The target is 2-isopropylmalate synthase, a bacterial protein, shown here as what may be a single domain.

Target sequence: MRFTTTVLQARKTATGLPVPPSVIDALGSGKRPAVVVTINGGYTYRSTVGVMNEQFLVPLSAEHRAAAGVAAGDSVEVSLEVDTLPRVVDLPEDLAAALQQAGVRAAFDTLSNSRQRALADPVSQAKAPETRARRIEKAVDSLRS

Starting binder, 63 residues: QRYRVRWDWDEGRFVLEGSESEEALEAAMEEAAEDEEYEEGLSPAAEFFFEYYIQQLRRRRAQ

Co-folded model of the target and the binder:
């Protein structure tokens, strides 16, 4: 599905792409599909549609914005296709090892995808080694009780 | 607990663990917006939804 939209800026430098409801309906995969996004017939990335205040929005990270050569306020042509690849939580190897060592890997595996991401993402995003280690310990501790 | 609000990838919204109250979620989200460690832990996609949520919440309260 192809449409024109304007790059929306939220707080700070966070940006996203508003999606017309008719495009969501035409995709035929519910209101929150996983999608493959193509910007101006060029740069392509994987994302998901979110719904907030009855608006459909696709995130456009700073990395993807730079790669696509677009900025907040730009009018862009967008093509959306449903992404049929399986959803896989990106589990950092050090977190996986810590979960195994603590005997809570099975408990982690029973969590929903969303809850798994809630534990994994803070570890993945940590920039300082000390912060990363603390977040790993916090994730492990949350599963011990 | 810093993980009380989270982005639910299955439902495509922020949720507050242990409560379905929208008022409680809004309060917890405002608290999270003042916590640099929480914001630094968000994936780029969740960060957009977070910043958009807070922007809209504060616009409503400012009117």
């Amino acid at each position: 599905m192809r449409f024109t939209t304007t790059v929306l800026q939220a707080r700070k430098t966070a940006t996203g792409l508003p999606v017309p409801p008719s495009v969501i309906d035409a995709l035929g995969s519910g209101k929150r599909p996983a999608v493959v996004v193509t910007i101006n017939g060029g740069y392509t990335y994987r994302s998901t549609v979110g719904v907030m205040n009855e608006q459909f929005l696709v995130p456009l990270s700073a990395e993807h914005r730079a790669a696509a050569g677009v900025a907040a306020g730009d009018s862009v042509e967008v093509s959306l296709e449903v992404d049929t690849l399986p959803r896989v939580v990106d589990l950092p190897e050090d977190l996986a090892a810590a979960l195994q060592q603590a005997g809570v890997r099975a408990a982690f595996d029973t969590l929903s995808n969303s809850r798994q991401r809630a534990l994994a993402d803070p570890v993945s995003q940590a920039k300082a080694p000390e912060t990363r280690a603390r977040r790993i310990e916090k994730a492990v501790d949350s599963l011990r009780s | 607990q810093r993980y009380r609000v989270r982005w639910d990838w299955d439902e495509g919204r922020f949720v507050l663990e242990g409560s379905e109250s929208e008022e409680a979620l809004e309060a917890a989200m405002e608290e999270a917006a003042e916590d640099e460690e929480y914001e630094e832990g968000l994936s780029p996609a969740a960060e957009f939804f977070f910043e958009y949520y807070i922007q809209q919440l504060r616009r409503r309260r400012a009117q």

Every structure and every effect described here is computed; nothing has been measured at the bench.

Take the starting design as the first parent, "parent" always meaning the best design so far. What happens with R2N/E51R, one swap in the binder's first loop and one in its helix 3? Computed binding goes down. In the parent, the binder's Glu51 forms salt bridges with the target's Arg11 and Lys12 and lies against both, and against Ala14. Arg51 still lies against all three, but its positive charge now sits close to Lys12, and that repulsion is a likely cause. Asn2 merely grazes the target's Lys138, where Arg2 had no steady contact. The parent stays.

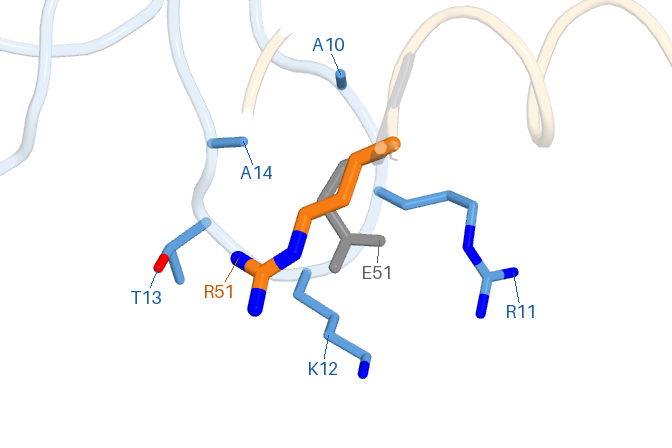
Close-up of E51R near the target's Arg11, Lys12 and Ala14, with the old side chain gray, the new one orange and the target blue. In every panel, a dashed line is a polar contact in that particular model; some don't hold up in repeat predictions, and the text doesn't count them.

Suppose position 51 keeps its negative charge but loses length: D8S/E51D, in strand 1 and helix 3. Does the parent improve? The variant is expected to be a weaker binder. Asp51 holds its salt bridge with the target's Arg11 and still touches Ala14, but loses Lys12 altogether, probably because its side chain is shorter. Position 8 brushes the target's Ser114 before and after. Nearby, the binder's Glu39 gains a salt bridge with Arg11 while Gln55 loses its contact there. The parent is unchanged.

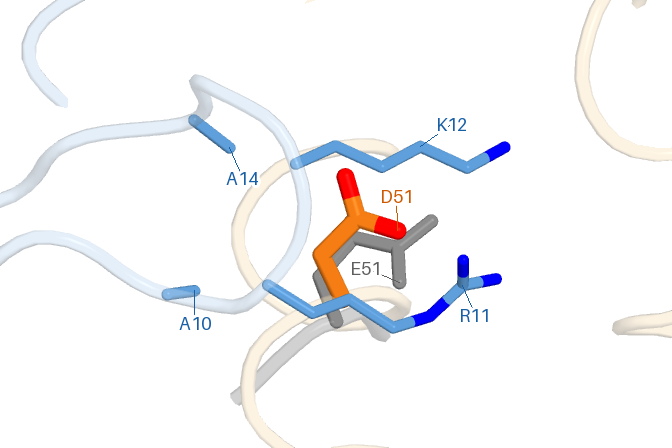
Close-up of E51D near the target's Arg11, Lys12 and Ala14.

Now four swaps along helix 3: P44G/A45R/F49Y/R60M. How does this variant fare? It is expected to hurt binding badly. The binder's small Ala45 rests against the target's Pro59. Arg45 keeps that contact and adds Ser47 and a hydrogen bond to Thr48, but brings a like charge near Arg117, which may be part of the trouble. Tyr49 stays against Gly50, Met52 and Pro59 and even gains hydrogen bonds to the backbone of Gly50 and Leu57. Positions 44 and 60 lose only light touches, and the binder's Arg6 loses its hydrogen bond to Ser114. With four swaps together, none can be singled out, and the parent remains.

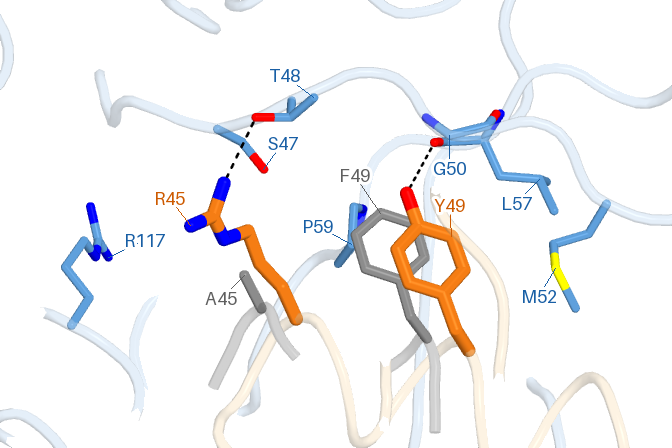
Close-up of A45R and F49Y near the target's Thr48, Gly50, Pro59 and Arg117.

What about D8F/E37L/F48Q/I54T, spread over strand 1, helix 2 and helix 3? The predicted effect is strongly negative. The model cannot place this variant reliably, so only the parent's contacts can be read. There, the binder's Phe48 sits among the target's Leu8, Ala10, Ala14, Thr15, Gly16, Leu57 and Pro59; a polar glutamine probably suits such mostly nonpolar surroundings poorly. Glu37 has a salt bridge with Arg134 and a backbone hydrogen bond to Arg135, Ile54 lies against Arg11, and Asp8 only grazes Ser114. The swaps' shares cannot be separated, and the parent holds.

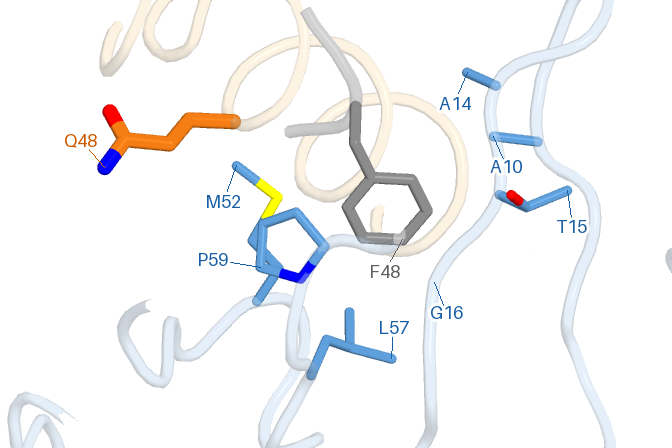
Close-up of F48Q, laid onto the parent's pose, near the target's Ala10, Ala14, Leu57 and Pro59.

Consider a gentler pair, Y3H/I54L, in the first loop and helix 3. Which way does it go? Neither: computed binding stays about level. Leu54 rests against the target's Arg11 just as Ile54 does, as might be expected of two nonpolar side chains of similar size. Position 3 has no steady contact either way. Around them, the binder's Asp10 gains hydrogen bonds to Ser112 and Ser114, while Arg6 loses its own to Ser114. The parent is kept.

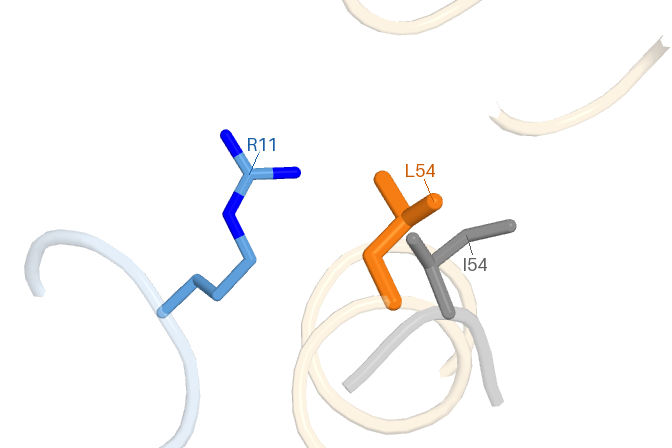
Close-up of I54L near the target's Arg11.

Next come two neighbors in strand 1, R6Y/W7F. Is the binder better off? Yes, the variant is expected to be a stronger binder, and it becomes the new parent. Arg6 hydrogen-bonds to the target's Ser114 and lies against Arg115 and Ala118, with its positive charge close to that of Arg115. Tyr6 covers Ser114, Arg115 and Ala118 without a charge, so relief from repulsion is a plausible reason. Phe7 keeps Trp7's contact with Met52 but loses its backbone hydrogen bond to Ser114. The binder's Gly12 also gains a backbone-to-backbone hydrogen bond with Val51. The two swaps were not tried apart.

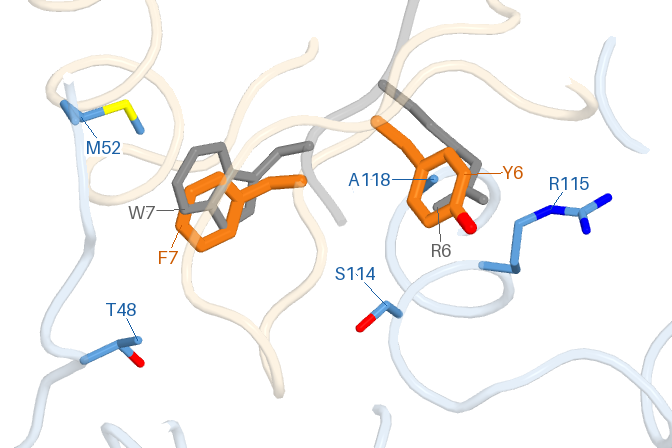
Close-up of R6Y and W7F near the target's Met52, Ser114, Arg115 and Ala118.

With Tyr6 and Phe7 in place, what do two extra phenylalanines do, R13F in strand 2 and L42F in the loop before helix 3? Computed binding goes down, and by a lot. Arg13 has only light contact with the target's Val51 and Met52, and Phe13 has nothing steady. Position 42 grazes Gln125 before and after. Elsewhere the binder's Glu37 and Glu40 both lose salt bridges with Arg135, which may contribute, but the contacts don't account for so large a drop. The parent stands.

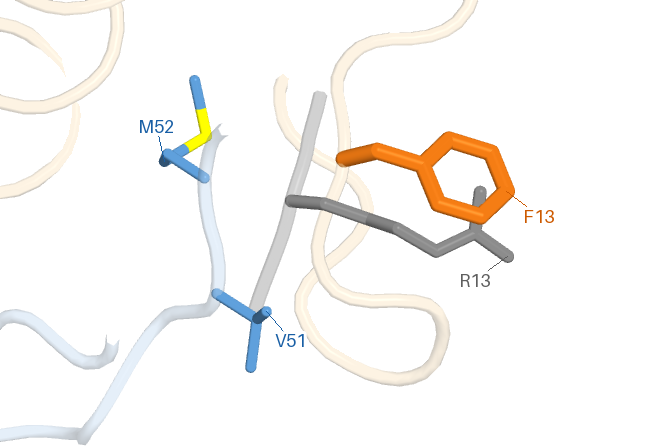
Close-up of R13F near the target's Val51 and Met52.

Try a broader variant: D10Y/E17R/Y52N/R60Q, two swaps in loops and two in helix 3. What should we expect? It is expected to be a much weaker binder, and the model finds no trustworthy placement for it. In the parent, the binder's Asp10 pairs with the target's Arg87 and Glu17 with Arg115. Tyr52 lies against Leu8, Ala10, Met52 and Leu57 and hydrogen-bonds to Gln55, while Arg60 hydrogen-bonds to Asn53. Reversing the charge at position 17 would set arginine against arginine, one likely problem among several. The parent carries on.

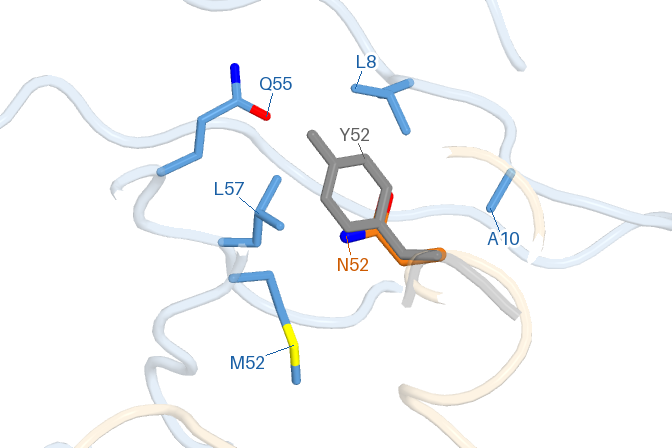
Close-up of Y52N, laid onto the parent's pose, near the target's Leu8, Ala10, Met52 and Gln55.

Can one hydroxyl be traded for another, with Y6F in strand 1 and F49Y in helix 3? The predicted effect is negative, and large. Phe6 keeps every contact of Tyr6, with the target's Ser114, Arg115 and Ala118. Tyr49 gives up its contact with Leu57's side chain but hydrogen-bonds to the backbone of Gly50 and Leu57. The binder's Phe7 loses Met52, and Gly12 loses its bond with Val51. A polar hydroxyl may be unwelcome at position 49, but the contacts leave the size of the drop unexplained. The parent is retained.

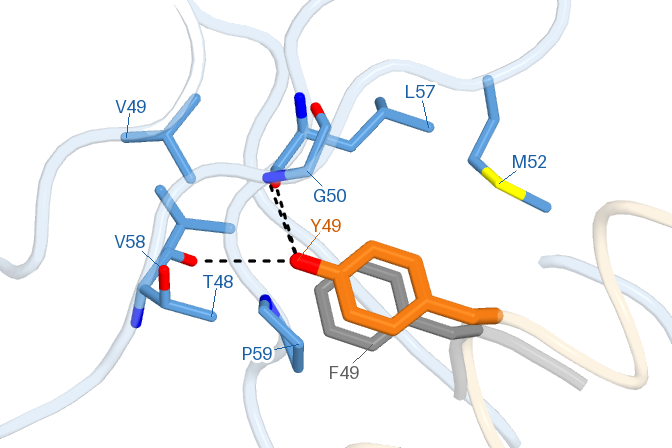
Close-up of F49Y near the target's Gly50, Met52, Leu57 and Pro59.

Position 51 has seen arginine and aspartate. What if it has no charge at all, in E11Y/E51L, a loop swap plus a helix 3 swap? Computed binding barely moves. Leu51 loses both salt bridges and the contact with the target's Ala14, yet still rests against Arg11 and Lys12. Tyr11 finds a new contact with Lys31, where Glu11 had nothing steady, and the binder's Gln55 gains a hydrogen bond to Arg11's backbone. These gains may offset the lost charge pairs. The parent does not change.

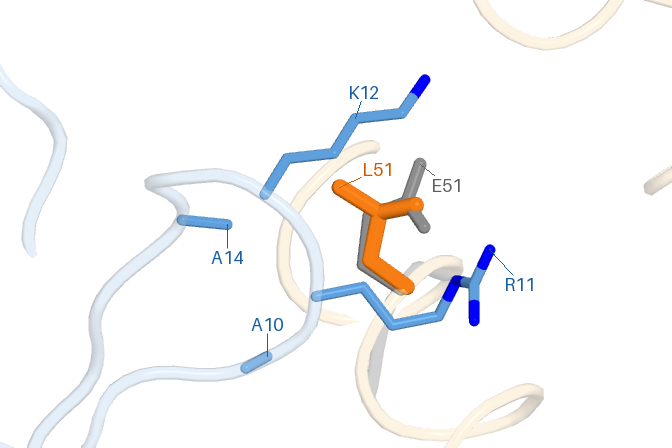
Close-up of E51L near the target's Arg11, Lys12 and Ala14.

Now E39D/E40V/S43D/R60Y, running from helix 2 through the next loop to helix 3. Help or harm? Harm: this variant is expected to hurt binding severely. The binder's Glu39 has a salt bridge with the target's Lys12, and Glu40 has one with Arg135. Asp39 and Val40 keep neither, a probable source of the loss. Asp43 gains a salt bridge with Arg117 but sits near the like-charged Asp121, and Tyr60 lacks Arg60's hydrogen bond to Asn53. The parent survives.

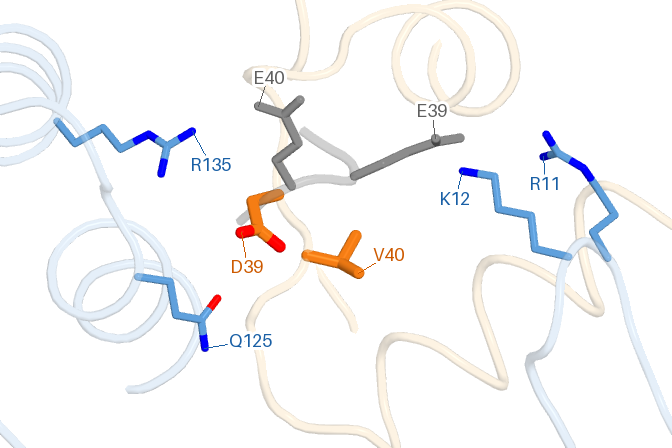
Close-up of E39D and E40V near the target's Lys12, Gln125 and Arg135.

What if position 52 keeps its ring but drops its hydroxyl, in G12P/Y52F, strand 2 and helix 3? There is no clear change in predicted binding. Phe52 lies against the target's Leu8, Ala10, Met52 and Leu57 exactly as Tyr52 does, losing only the hydrogen bond to Gln55; the retained aromatic ring probably matters more. Pro12 loses the backbone bond with Val51 but touches Arg32, Thr48 and Val49. The binder's Phe7, Phe14 and Tyr53 all lose contact with Met52. The parent remains in place.

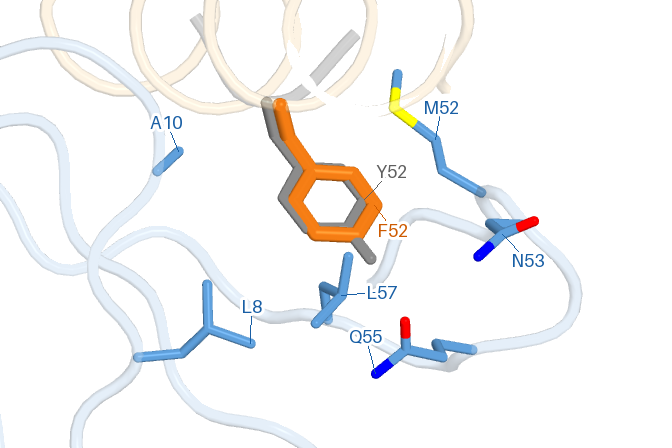
Close-up of Y52F near the target's Leu8, Met52, Gln55 and Leu57.

Then R2P/W9Y/E39Q/A46V: two loop swaps, one in helix 2 and one in helix 3. Where does this leave the binder? It is expected to help, and all four swaps pass into the new parent. Tyr9 keeps Trp9's contacts with the target's Thr48, Ser114 and Arg117, and its backbone hydrogen bonds to Arg87 and Ser114. Gln39 replaces a salt bridge to Lys12 with a hydrogen bond. Positions 2 and 46 have no steady contact before or after. The binder's Phe49 gains Thr48, while Glu17 no longer lies against Arg115. These contacts don't explain the gain.

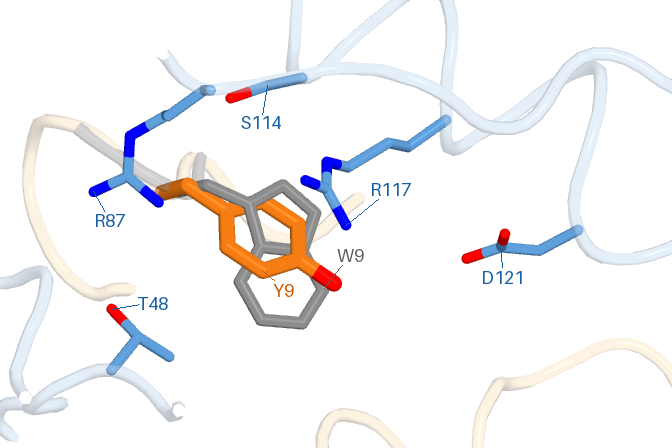
Close-up of W9Y near the target's Thr48, Arg87, Ser114 and Arg117.

On this parent, what does G12A/Y52L do, in strand 2 and helix 3? Computed binding goes down sharply. Leu52 keeps the target's Ala10, Met52 and Leu57 but loses Leu8 and the hydrogen bond to Gln55. Ala12 touches Arg32 and lacks the backbone bond with Val51. The binder's Phe7 and Phe14 lose Met52, and Tyr9 loses Thr48. Since G12P/Y52F also lost that backbone bond at no clear cost, the missing ring at position 52 is a reasonable suspect, though not an isolated one. The parent is untouched.

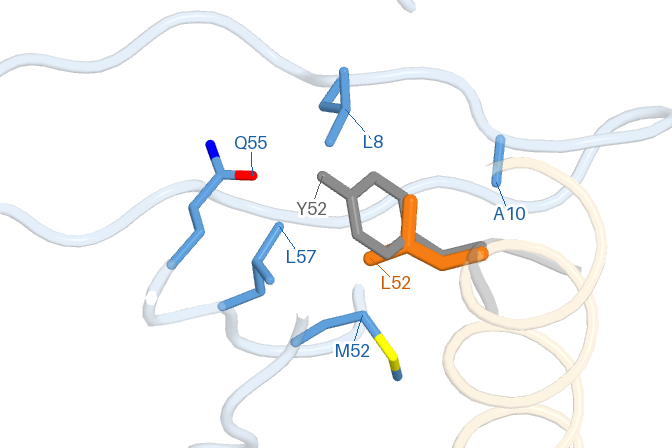
Close-up of Y52L near the target's Leu8, Ala10, Gln55 and Leu57.

How much do E34D in helix 1 and E47A in helix 3 matter? Hardly at all: predicted binding is about the same. Neither position has a steady contact with the target before or after, which fits the flat result. The binder's Arg60 does pick up a hydrogen bond to the target's Asn53, with no visible benefit. The parent stays as it is.

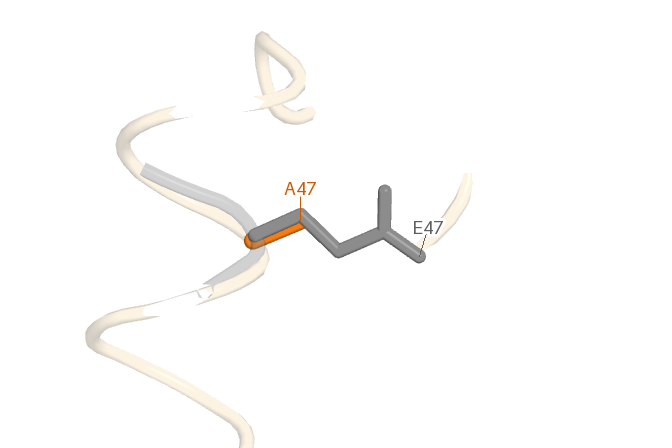
Close-up of E47A, with no target residue close enough to be drawn.

What follows from Y3K/Y9W/D10Y/F48V, three swaps near the start of the chain and one in helix 3? The variant is expected to be a far weaker binder. Val48 keeps the target's Pro59 and gains Ser61, but loses Leu8, Ala10, Ala14, Thr15, Gly16 and Leu57, probably because it is much smaller than phenylalanine. Tyr10 gives up the salt bridge with Arg87 and rests against Asn113. Trp9 retains its side-chain contacts but not the backbone bond to Arg87, and position 3 stays clear of the target. The parent is not replaced.

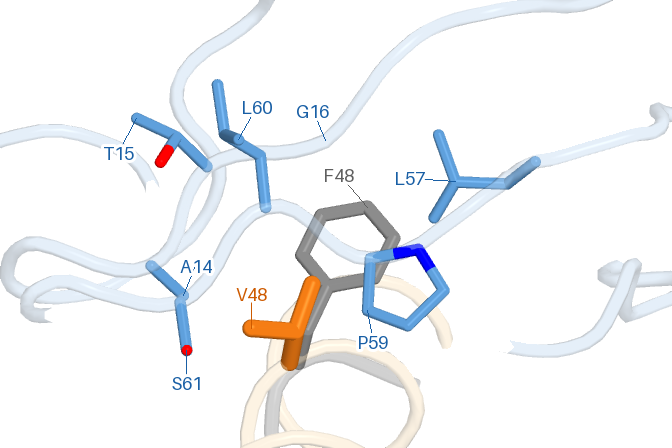
Close-up of F48V near the target's Thr15, Gly16, Leu57, Pro59 and Ser61.

The best design overall is therefore that last parent, the start plus R2P/R6Y/W7F/W9Y/E39Q/A46V. It is predicted to bind far more strongly than the starting design.

Final binder: QPYRVYFDYDEGRFVLEGSESEEALEAAMEEAAEDEEYQEGLSPAVEFFFEYYIQQLRRRRAQ

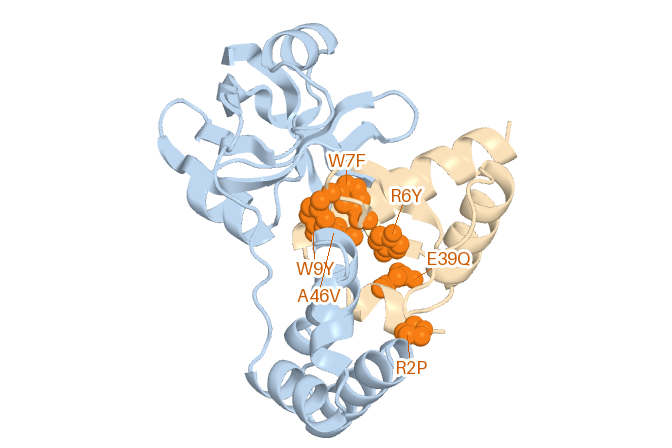
The whole final complex, target pale blue and binder pale orange, with the side chains that differ from the start as orange spheres.

What, then, does this target want from a binder? The predictions favor a helix 3 that presents aromatic rings to the target's largely nonpolar patch around Leu8, Ala10, Met52, Leu57 and Pro59. Phenylalanine suits position 48; glutamine and valine there both appear in large predicted losses, though always with other swaps. Position 52 seems to need a ring, tyrosine or phenylalanine, rather than leucine or asparagine. Position 49 is best left as phenylalanine, since tyrosine features in two poor variants. Position 54 accepts isoleucine or leucine.

Around that patch the target is rich in positive charge, and the predictions favor acids facing it: Asp10 toward Arg87, Glu17 toward Arg115, Glu37 toward Arg134. Position 39 does well with a long side chain that reaches Lys12, glutamate or glutamine, while aspartate loses it. Position 51 tolerates glutamate or leucine, but arginine and aspartate look worse. In strand 1, an uncharged aromatic at position 6 looks better than arginine beside Arg115, and position 9 carries either tyrosine or tryptophan with much the same contacts. The things to avoid are new positive charges near Lys12, Arg115 or Arg117, and small or polar replacements for the rings of helix 3. Because most swaps were tried in company, these are leanings, not proofs.